# Side-chain changes in a minibinder against a translation elongation factor-like protein

A phenylalanine ring stands out from a β-strand of our target, a translation elongation factor-like protein. Around it lie a histidine and a valine on the strands, a loop bearing an asparagine and an isoleucine, and a more polar loop with a second histidine.

Target sequence: MEEKLIGKVTHYFTNIGVGVIEITEEILKVGDSIHVKGATTDFEQKIESMQIEHENVEEAKAGQTIGLKTEQSVRENDQVYKIVE

Starting minibinder, 92 residues: SPAERAALAKEQEKRAEAYFKANPDVTEEQKAVLRKQGGKASSLTAFDWTMQAGLIHLKENPGATAADLDQALKNFWAELRRAFPGDKSLNQ

A model of the two together, with the target as the first chain:
Amino acid sequence: MEEKLIGKVTHYFTNIGVGVIEITEEILKVGDSIHVKGATTDFEQKIESMQIEHENVEEAKAGQTIGLKTEQSVRENDQVYKIVE
Amino acid sequence: SPAERAALAKEQEKRAEAYFKANPDVTEEQKAVLRKQGGKASSLTAFDWTMQAGLIHLKENPGATAADLDQALKNFWAELRRAFPGDKSLNQ
């Protein structure tokens, strides 16, 4: 299984379970799987939907910031990897 | 455009009614606050997040007044602006 670093968590809305992720590398698409890793965080999830500027999008590129519902709590500076296999 | 804003408002009201049907314990005063705070949204995503935040607050705080809810949602909007500092649509 290969993973490529694609960004980091910059904020988490704990009540609604939405993570804010700054994309720094690669392209992330709806349907991709990600692995979120941090001091207290280690889980994988599939991207079912994501938002840029509060609109649903099908892909996100380096330089963009997305919102997405996360399956578990995340913390600022958790690293986000795209799973490529 | 006025047509785009009218379409957004119509869809927001449709979604508000669905949220209230699913949450029958919400009072009319609390509904008014949810509509007011959700109505600040210039997108359906921000509207839905606002409605969800408010409804969760009410579930976690039985006995919250409409004023308590209003303050909680003002705090939520401040959090949105901090998390998305370049998003001009959040400056209402």

The binder's fourth helix covers that ring, target Phe13, and its neighbour His11. Its third helix runs between target Ile16 and His54, and the loop after helix 4 also reaches His54. All structures and binding effects here are computed rather than measured, so they may be mistaken. Each trial alters the best design so far and is compared with it, and changes carry forward only where stated.

## Trial 1: F84Y/L90Y

Two residues in the binder's loop after helix 4 become tyrosine: Phe84, which rests against target Phe13, Val20 and His54, and Leu90, which touches His54. The variant is predicted to bind more weakly. No reliable bound arrangement emerges. Added hydroxyls and bulk may suit this packed region poorly, but the two effects cannot be separated.

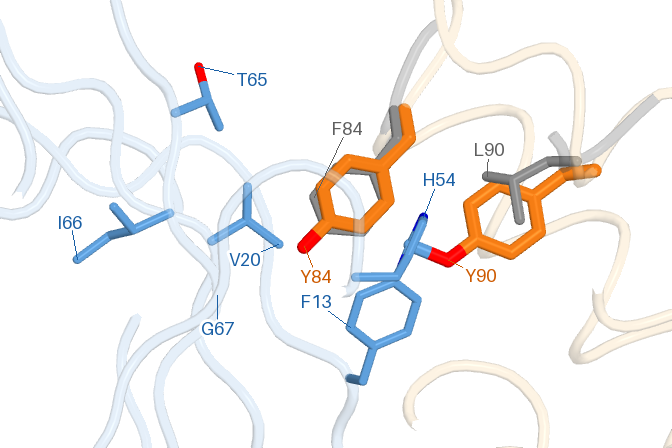
F84Y/L90Y, with old side chains in gray, new ones in orange, and target Phe13, Val20, His54, Thr65, Ile66 and Gly67 in blue. In every panel, a dashed line is a polar contact in that particular model; the text counts only contacts that most of the models share.

## Trial 2: T45V

Binder Thr45, on helix 3, lies against target Gln51 and His54 and hydrogen bonds to the His54 backbone. With valine here, predicted affinity is higher, and the change is kept. Val45 gives up the hydrogen bond, retains both neighbours and also touches target Glu55. Valine is nearly threonine's shape, with a methyl replacing the hydroxyl, so nonpolar packing seems worth more here than that bond.

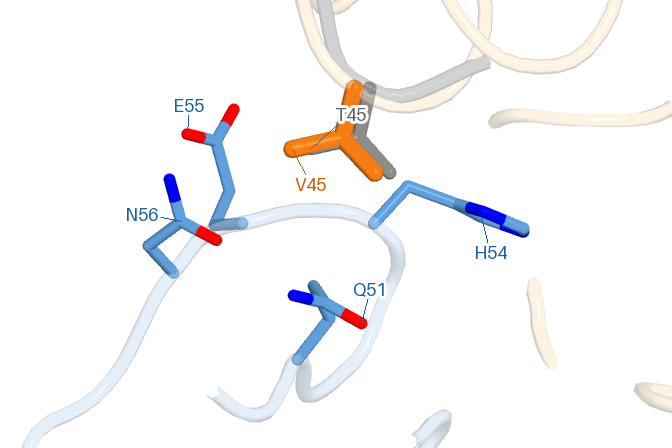
T45V beside target Gln51, His54, Glu55 and Asn56.

## Trial 3: F76L

Leucine replaces binder Phe76, a helix 4 residue that spans target Phe13 and Ile16. This is predicted to be very damaging. The binder can no longer be placed with confidence. Leucine is hydrophobic too, so the position probably needs the ring's reach and flat face.

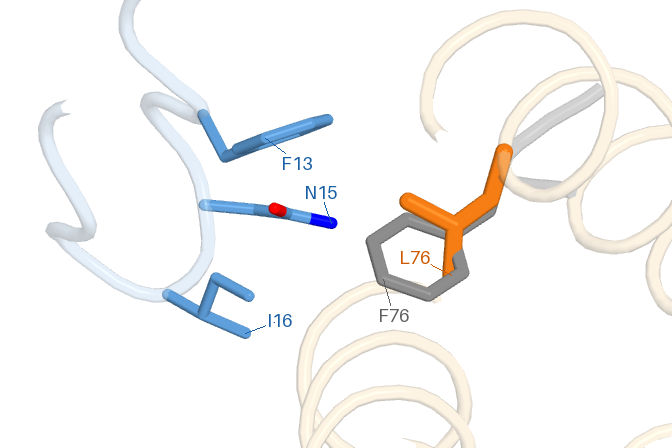
F76L with target Phe13, Asn15 and Ile16.

## Trial 4: V45T/I56L

On binder helix 3, Val45, which touches target Gln51, His54 and Glu55, returns to threonine, while Ile56, against target Asn15 and Ile16, becomes leucine. Predicted affinity is lower. Thr45 regains its backbone hydrogen bond but leaves Glu55, and Leu56 reaches only Asn15. Binder Phe76 and Phe84 pick up target Asn15 and Gly67, respectively. Undoing T45V could explain the loss, leaving the leucine's effect uncertain.

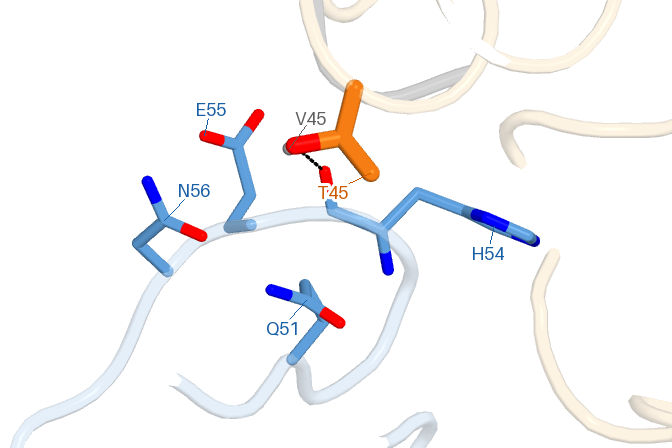
V45T among target Gln51, His54, Glu55 and Asn56.

## Trial 5: F84K/D87N

Binder Phe84, now contacting target Phe13, Val20, His54 and Thr65, becomes lysine. In the same loop, asparagine replaces Asp87, which hydrogen bonds to target His54 and sits against the like-charged Glu53. The pair is predicted to diminish binding sharply. The modelled complex is too uncertain to read. Any relief of repulsion is plausibly outweighed by putting a charge where a ring was packed, though neither change is tested alone.

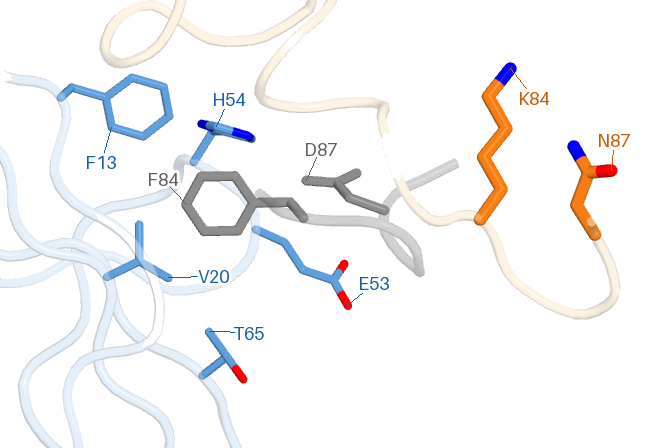
F84K/D87N laid onto the earlier design's pose, with target Phe13, Val20, Glu53, His54 and Thr65.

## Trial 6: A83M

Ala83, on binder helix 4, holds its methyl against target His11 and Phe13. With methionine in its place, the design is predicted to bind far more weakly. It finds no dependable position on the target. The helix probably passes too close to the strand to accommodate a long side chain.

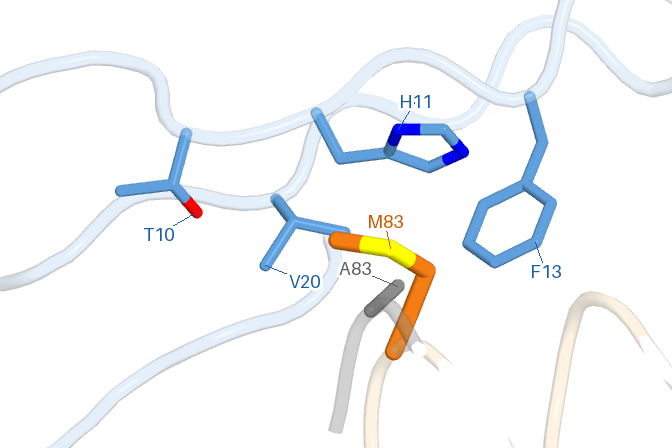
A83M facing target Thr10, His11, Phe13 and Val20.

## Trial 7: S43N

Binder Ser43, in the loop before helix 3, touches target His54 and hydrogen bonds to its backbone. Asparagine is predicted to be tolerated, with no real gain, so serine stays. Asn43 keeps the contact without the hydrogen bond, suggesting that this bond contributes little. Binder Phe84 also drifts from target Thr65.

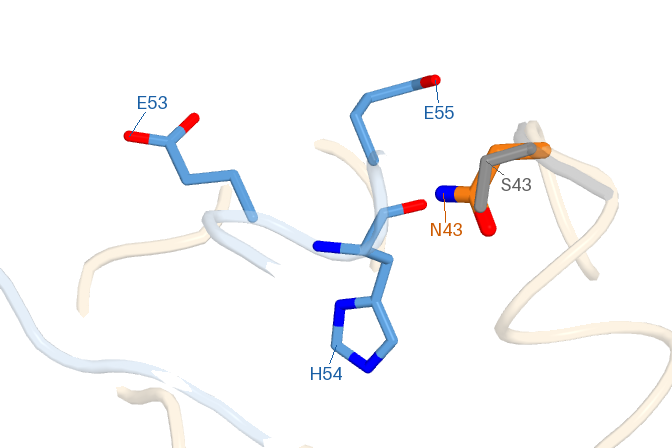
S43N near target Glu53, His54 and Glu55.

## Trial 8: A83L

Leucine now replaces binder Ala83 opposite target His11 and Phe13. Predicted affinity is much lower, and the binder's placement is unresolved. A branched side chain fares like the flexible methionine, which points to a limit on size: extra hydrophobic surface cannot help where there is no room.

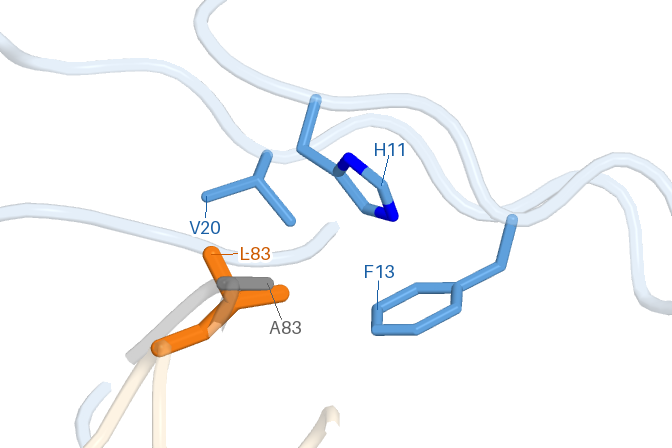
A83L with target His11, Phe13 and Val20.

## Trial 9: F84H

Binder Phe84, set among target Phe13, Val20, His54 and Thr65, becomes histidine. The change is predicted to diminish binding greatly. There is no trustworthy complex to inspect, but this trial does isolate position 84. Histidine is aromatic yet smaller and more polar, so the patch appears to want a large nonpolar ring, consistent with the tyrosine and lysine variants.

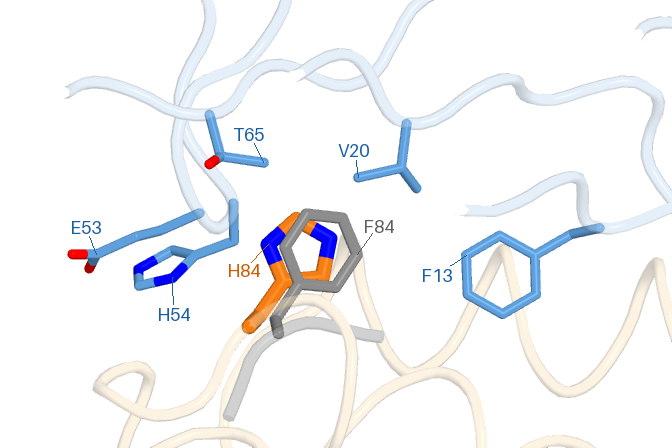
F84H among target Phe13, Val20, Glu53, His54 and Thr65.

## Trial 10: V45L/L90H

Leucine replaces binder Val45, beside target Gln51, His54 and Glu55, and histidine replaces binder Leu90, beside His54. Together they are predicted to be highly damaging. Leu45 touches only Gln51, and His90 makes no lasting contact. Binder Ile56 loses target Ile16, and binder Phe84 loses target Phe13 and His54. Disturbing the packing around His54 seems to loosen the wider interface, and either change could be responsible.

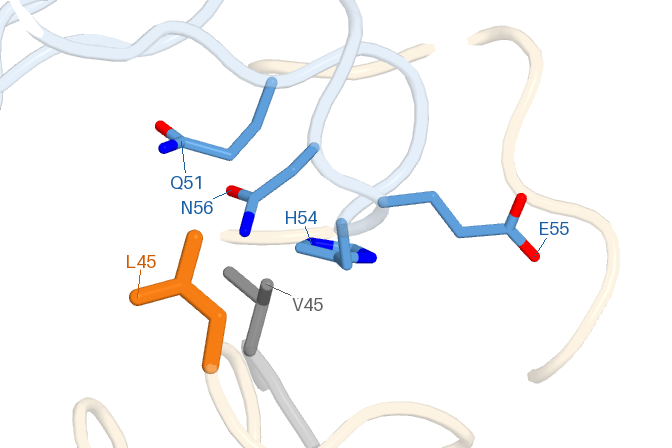
V45L beside target Gln51, His54, Glu55 and Asn56.

## Trial 11: E79N

Glu79, on binder helix 4, hydrogen bonds to target His11 and lies along His11 and Phe13. The asparagine variant is predicted to bind much more weakly. Its bound geometry is uncertain. Being shorter and uncharged, asparagine probably cannot reproduce glutamate's hold on the histidine.

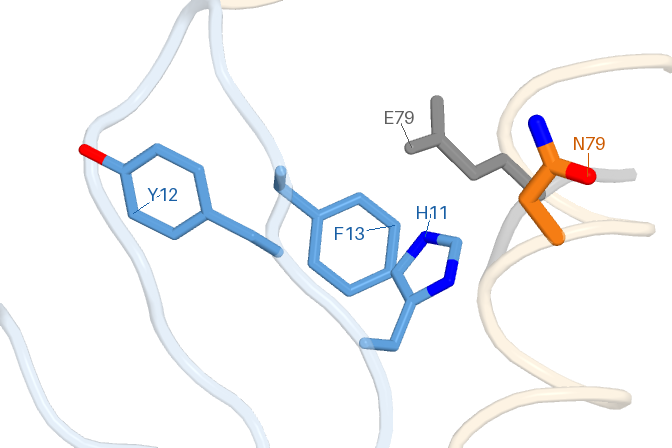
E79N opposite target His11, Tyr12 and Phe13.

## Trial 12: A46L

Binder Ala46, on helix 3, touches target His54 and becomes leucine. This is predicted to boost binding, and it carries forward. Leu46 has the same partner, while binder Trp49, Phe84 and Asp87 stop packing against target His54, Thr65 and Glu53, respectively. The contacts alone do not explain the gain, though leucine may cover more of the histidine ring.

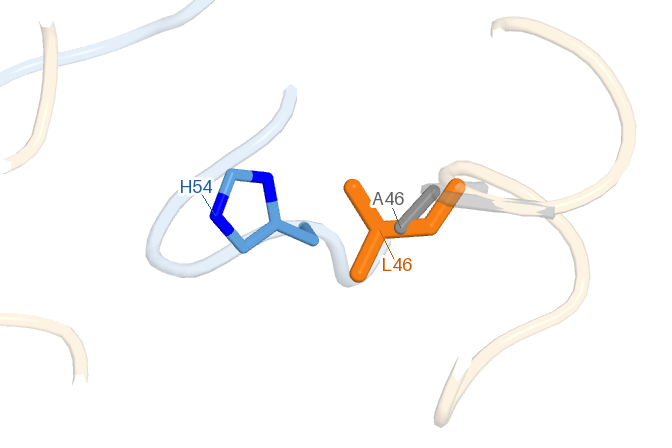
A46L against target His54.

## Trial 13: I56R/F76Y

Binder Ile56, next to target Asn15 and Ile16, becomes arginine, and binder Phe76, across target Phe13 and Ile16, becomes tyrosine. Predicted affinity is lower than for the best design so far. Arg56 meets Asn15 and hydrogen bonds to its backbone, while Tyr76 only grazes Phe13, Asn15 and Ile16. Looser ring packing is a likely cause, in keeping with F76L, but arginine may contribute.

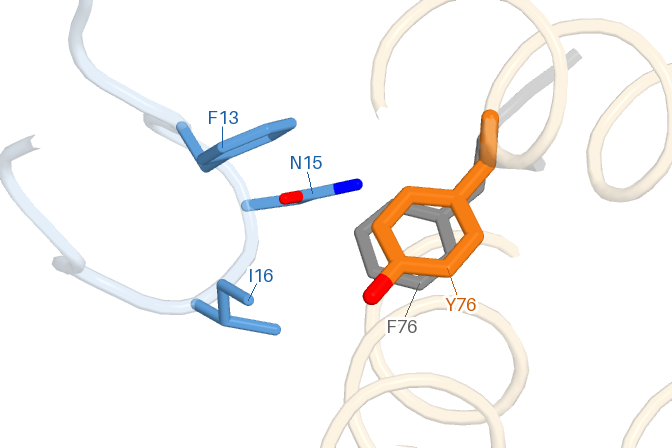
F76Y with target Phe13, Asn15 and Ile16.

## Trial 14: S43H

Histidine replaces binder Ser43, which hydrogen bonds to the backbone of target His54. Predicted affinity is about the same, and serine is retained. His43 leans on target His54 and Glu55 and hydrogen bonds to the latter. Exchanging polar contacts may bring little here because water competes for the same groups.

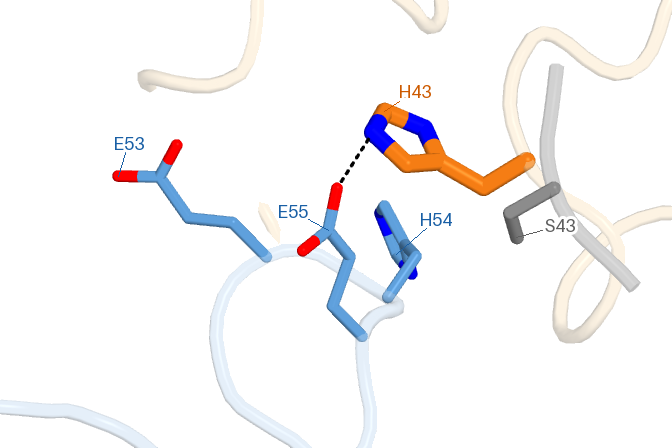
S43H near target Glu53, His54 and Glu55.

## Trial 15: V45Y/L80I

Binder Val45, now against target Gln51 and His54, becomes tyrosine, and Leu80, on binder helix 4 against target Phe13, becomes isoleucine. The design is predicted to bind far more weakly. Tyr45 hydrogen bonds to Gln51 and contacts target Gln51, His54 and Asn56, while Ile80 still meets Phe13. Binder Trp49 gains target Phe13 and His54, but binder Ile56 loses target Ile16 and binder Leu90 loses His54. Tyrosine's bulk or isoleucine's branching near the backbone may shift how the helices sit.

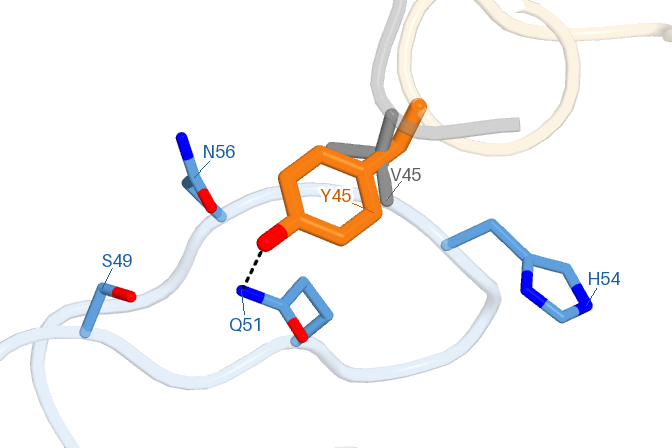
V45Y among target Ser49, Gln51, His54 and Asn56.

## Trial 16: W49N/I56T

Two residues of binder helix 3 become smaller and more polar: Trp49, which covers target Ile16, Val18 and Gln51, and Ile56, which touches target Asn15 and Ile16. The pair is predicted to be advantageous, and both changes are kept. Asn49 touches only Ile16, while Thr56 rests on Asn15 and hydrogen bonds to its backbone. Less bulk may let the helix settle against this loop, but neither change can be credited alone.

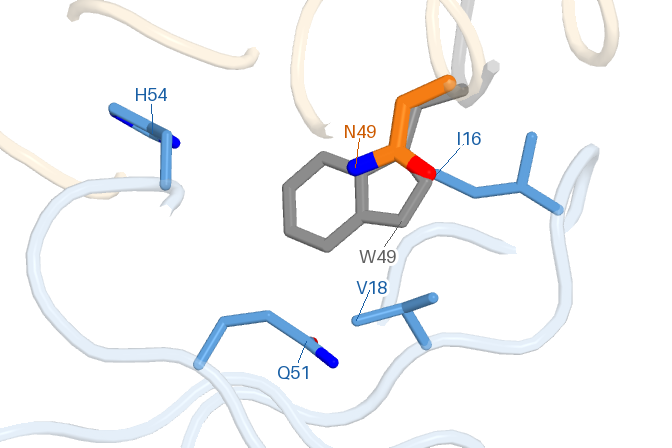
W49N with target Ile16, Val18, Gln51 and His54.

## Trial 17: T56Y

Binder Thr56, which touches target Asn15 and bonds to its backbone, becomes tyrosine. The change is predicted to be tolerated without benefit, so threonine remains. Tyr56 lies against Asn15 with no hydrogen bond. Either that bond matters little or the ring's packing compensates.

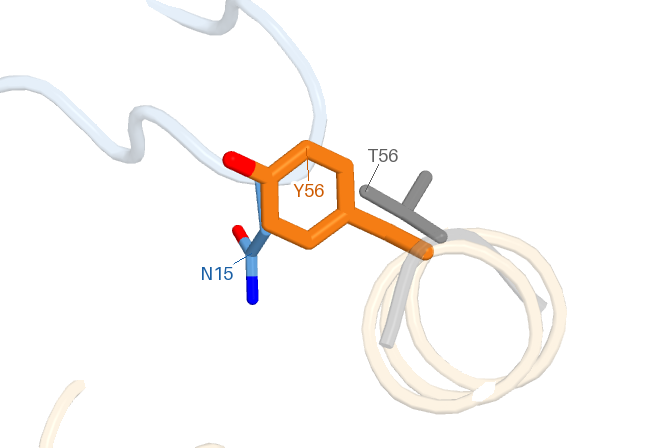
T56Y beside target Asn15.

## Trial 18: E79W

Tryptophan replaces binder Glu79, the hydrogen-bond partner of target His11 and a neighbour of target Phe13. This is predicted to be severely damaging, and no convincing complex results. Since both a small amide and a large ring fare badly, glutamate's particular reach and carboxylate probably matter.

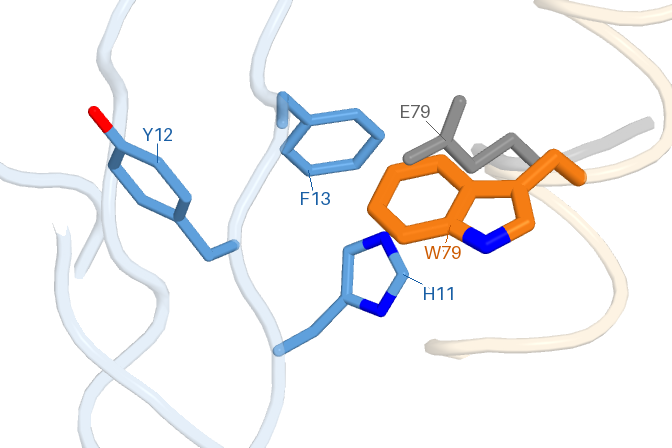
E79W laid onto the earlier design's pose, with target His11, Tyr12 and Phe13.

## Trial 19: Q52T

Gln52, on binder helix 3, just brushes target Asn15 and Ile16. With threonine, predicted affinity is essentially unchanged, and glutamine stays. Thr52 makes firmer contact with Ile16, but apparently adds too little to matter.

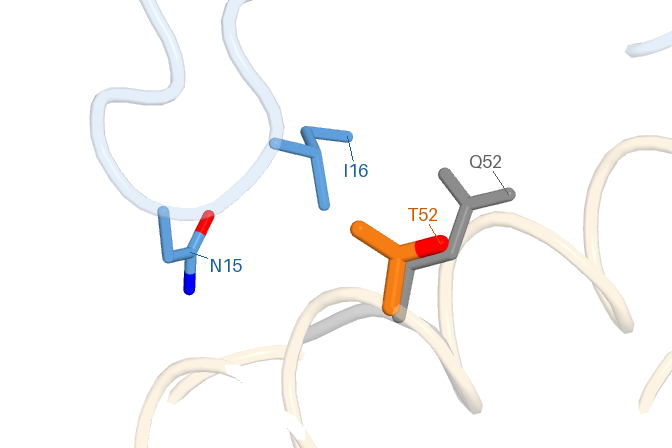
Q52T near target Asn15 and Ile16.

## The resulting design

The best design overall comes from trial 16 and carries T45V/A46L/W49N/I56T. It is predicted to bind far more tightly than the start, and its interface is modelled with confidence.

Final sequence: SPAERAALAKEQEKRAEAYFKANPDVTEEQKAVLRKQGGKASSLVLFDNTMQAGLTHLKENPGATAADLDQALKNFWAELRRAFPGDKSLNQ

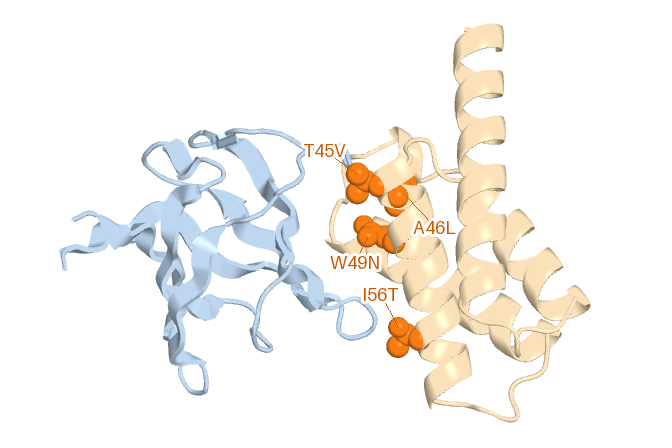
The whole final complex, with the target in pale blue, the binder in pale orange and side chains that differ from the start as orange spheres.

## What this target wants from a binder

Around target Phe13 and His11, the predictions favor a close fit: phenylalanines at binder positions 76 and 84, a small alanine at 83, and glutamate at 79 to hydrogen bond with His11. Binder Leu80 completes this patch. Avoid enlarging 83, replacing the glutamate, or trading either ring for something smaller or more polar.

Around target His54, they favor moderately sized nonpolar side chains, with valine at binder position 45 and leucine at 46, alongside the retained Leu90 and hydrogen-bonding Asp87. Larger residues at 45 and polar rings at 90 look unfavorable, although they appear only in paired changes.

Beside target Asn15 and Ile16, the predictions favor the binder pair Asn49 and Thr56 over bulkier tryptophan and isoleucine. Binder positions 43, 52 and 56 accept some variation, so they offer room for adjustment while the packing around target Phe13 is left intact.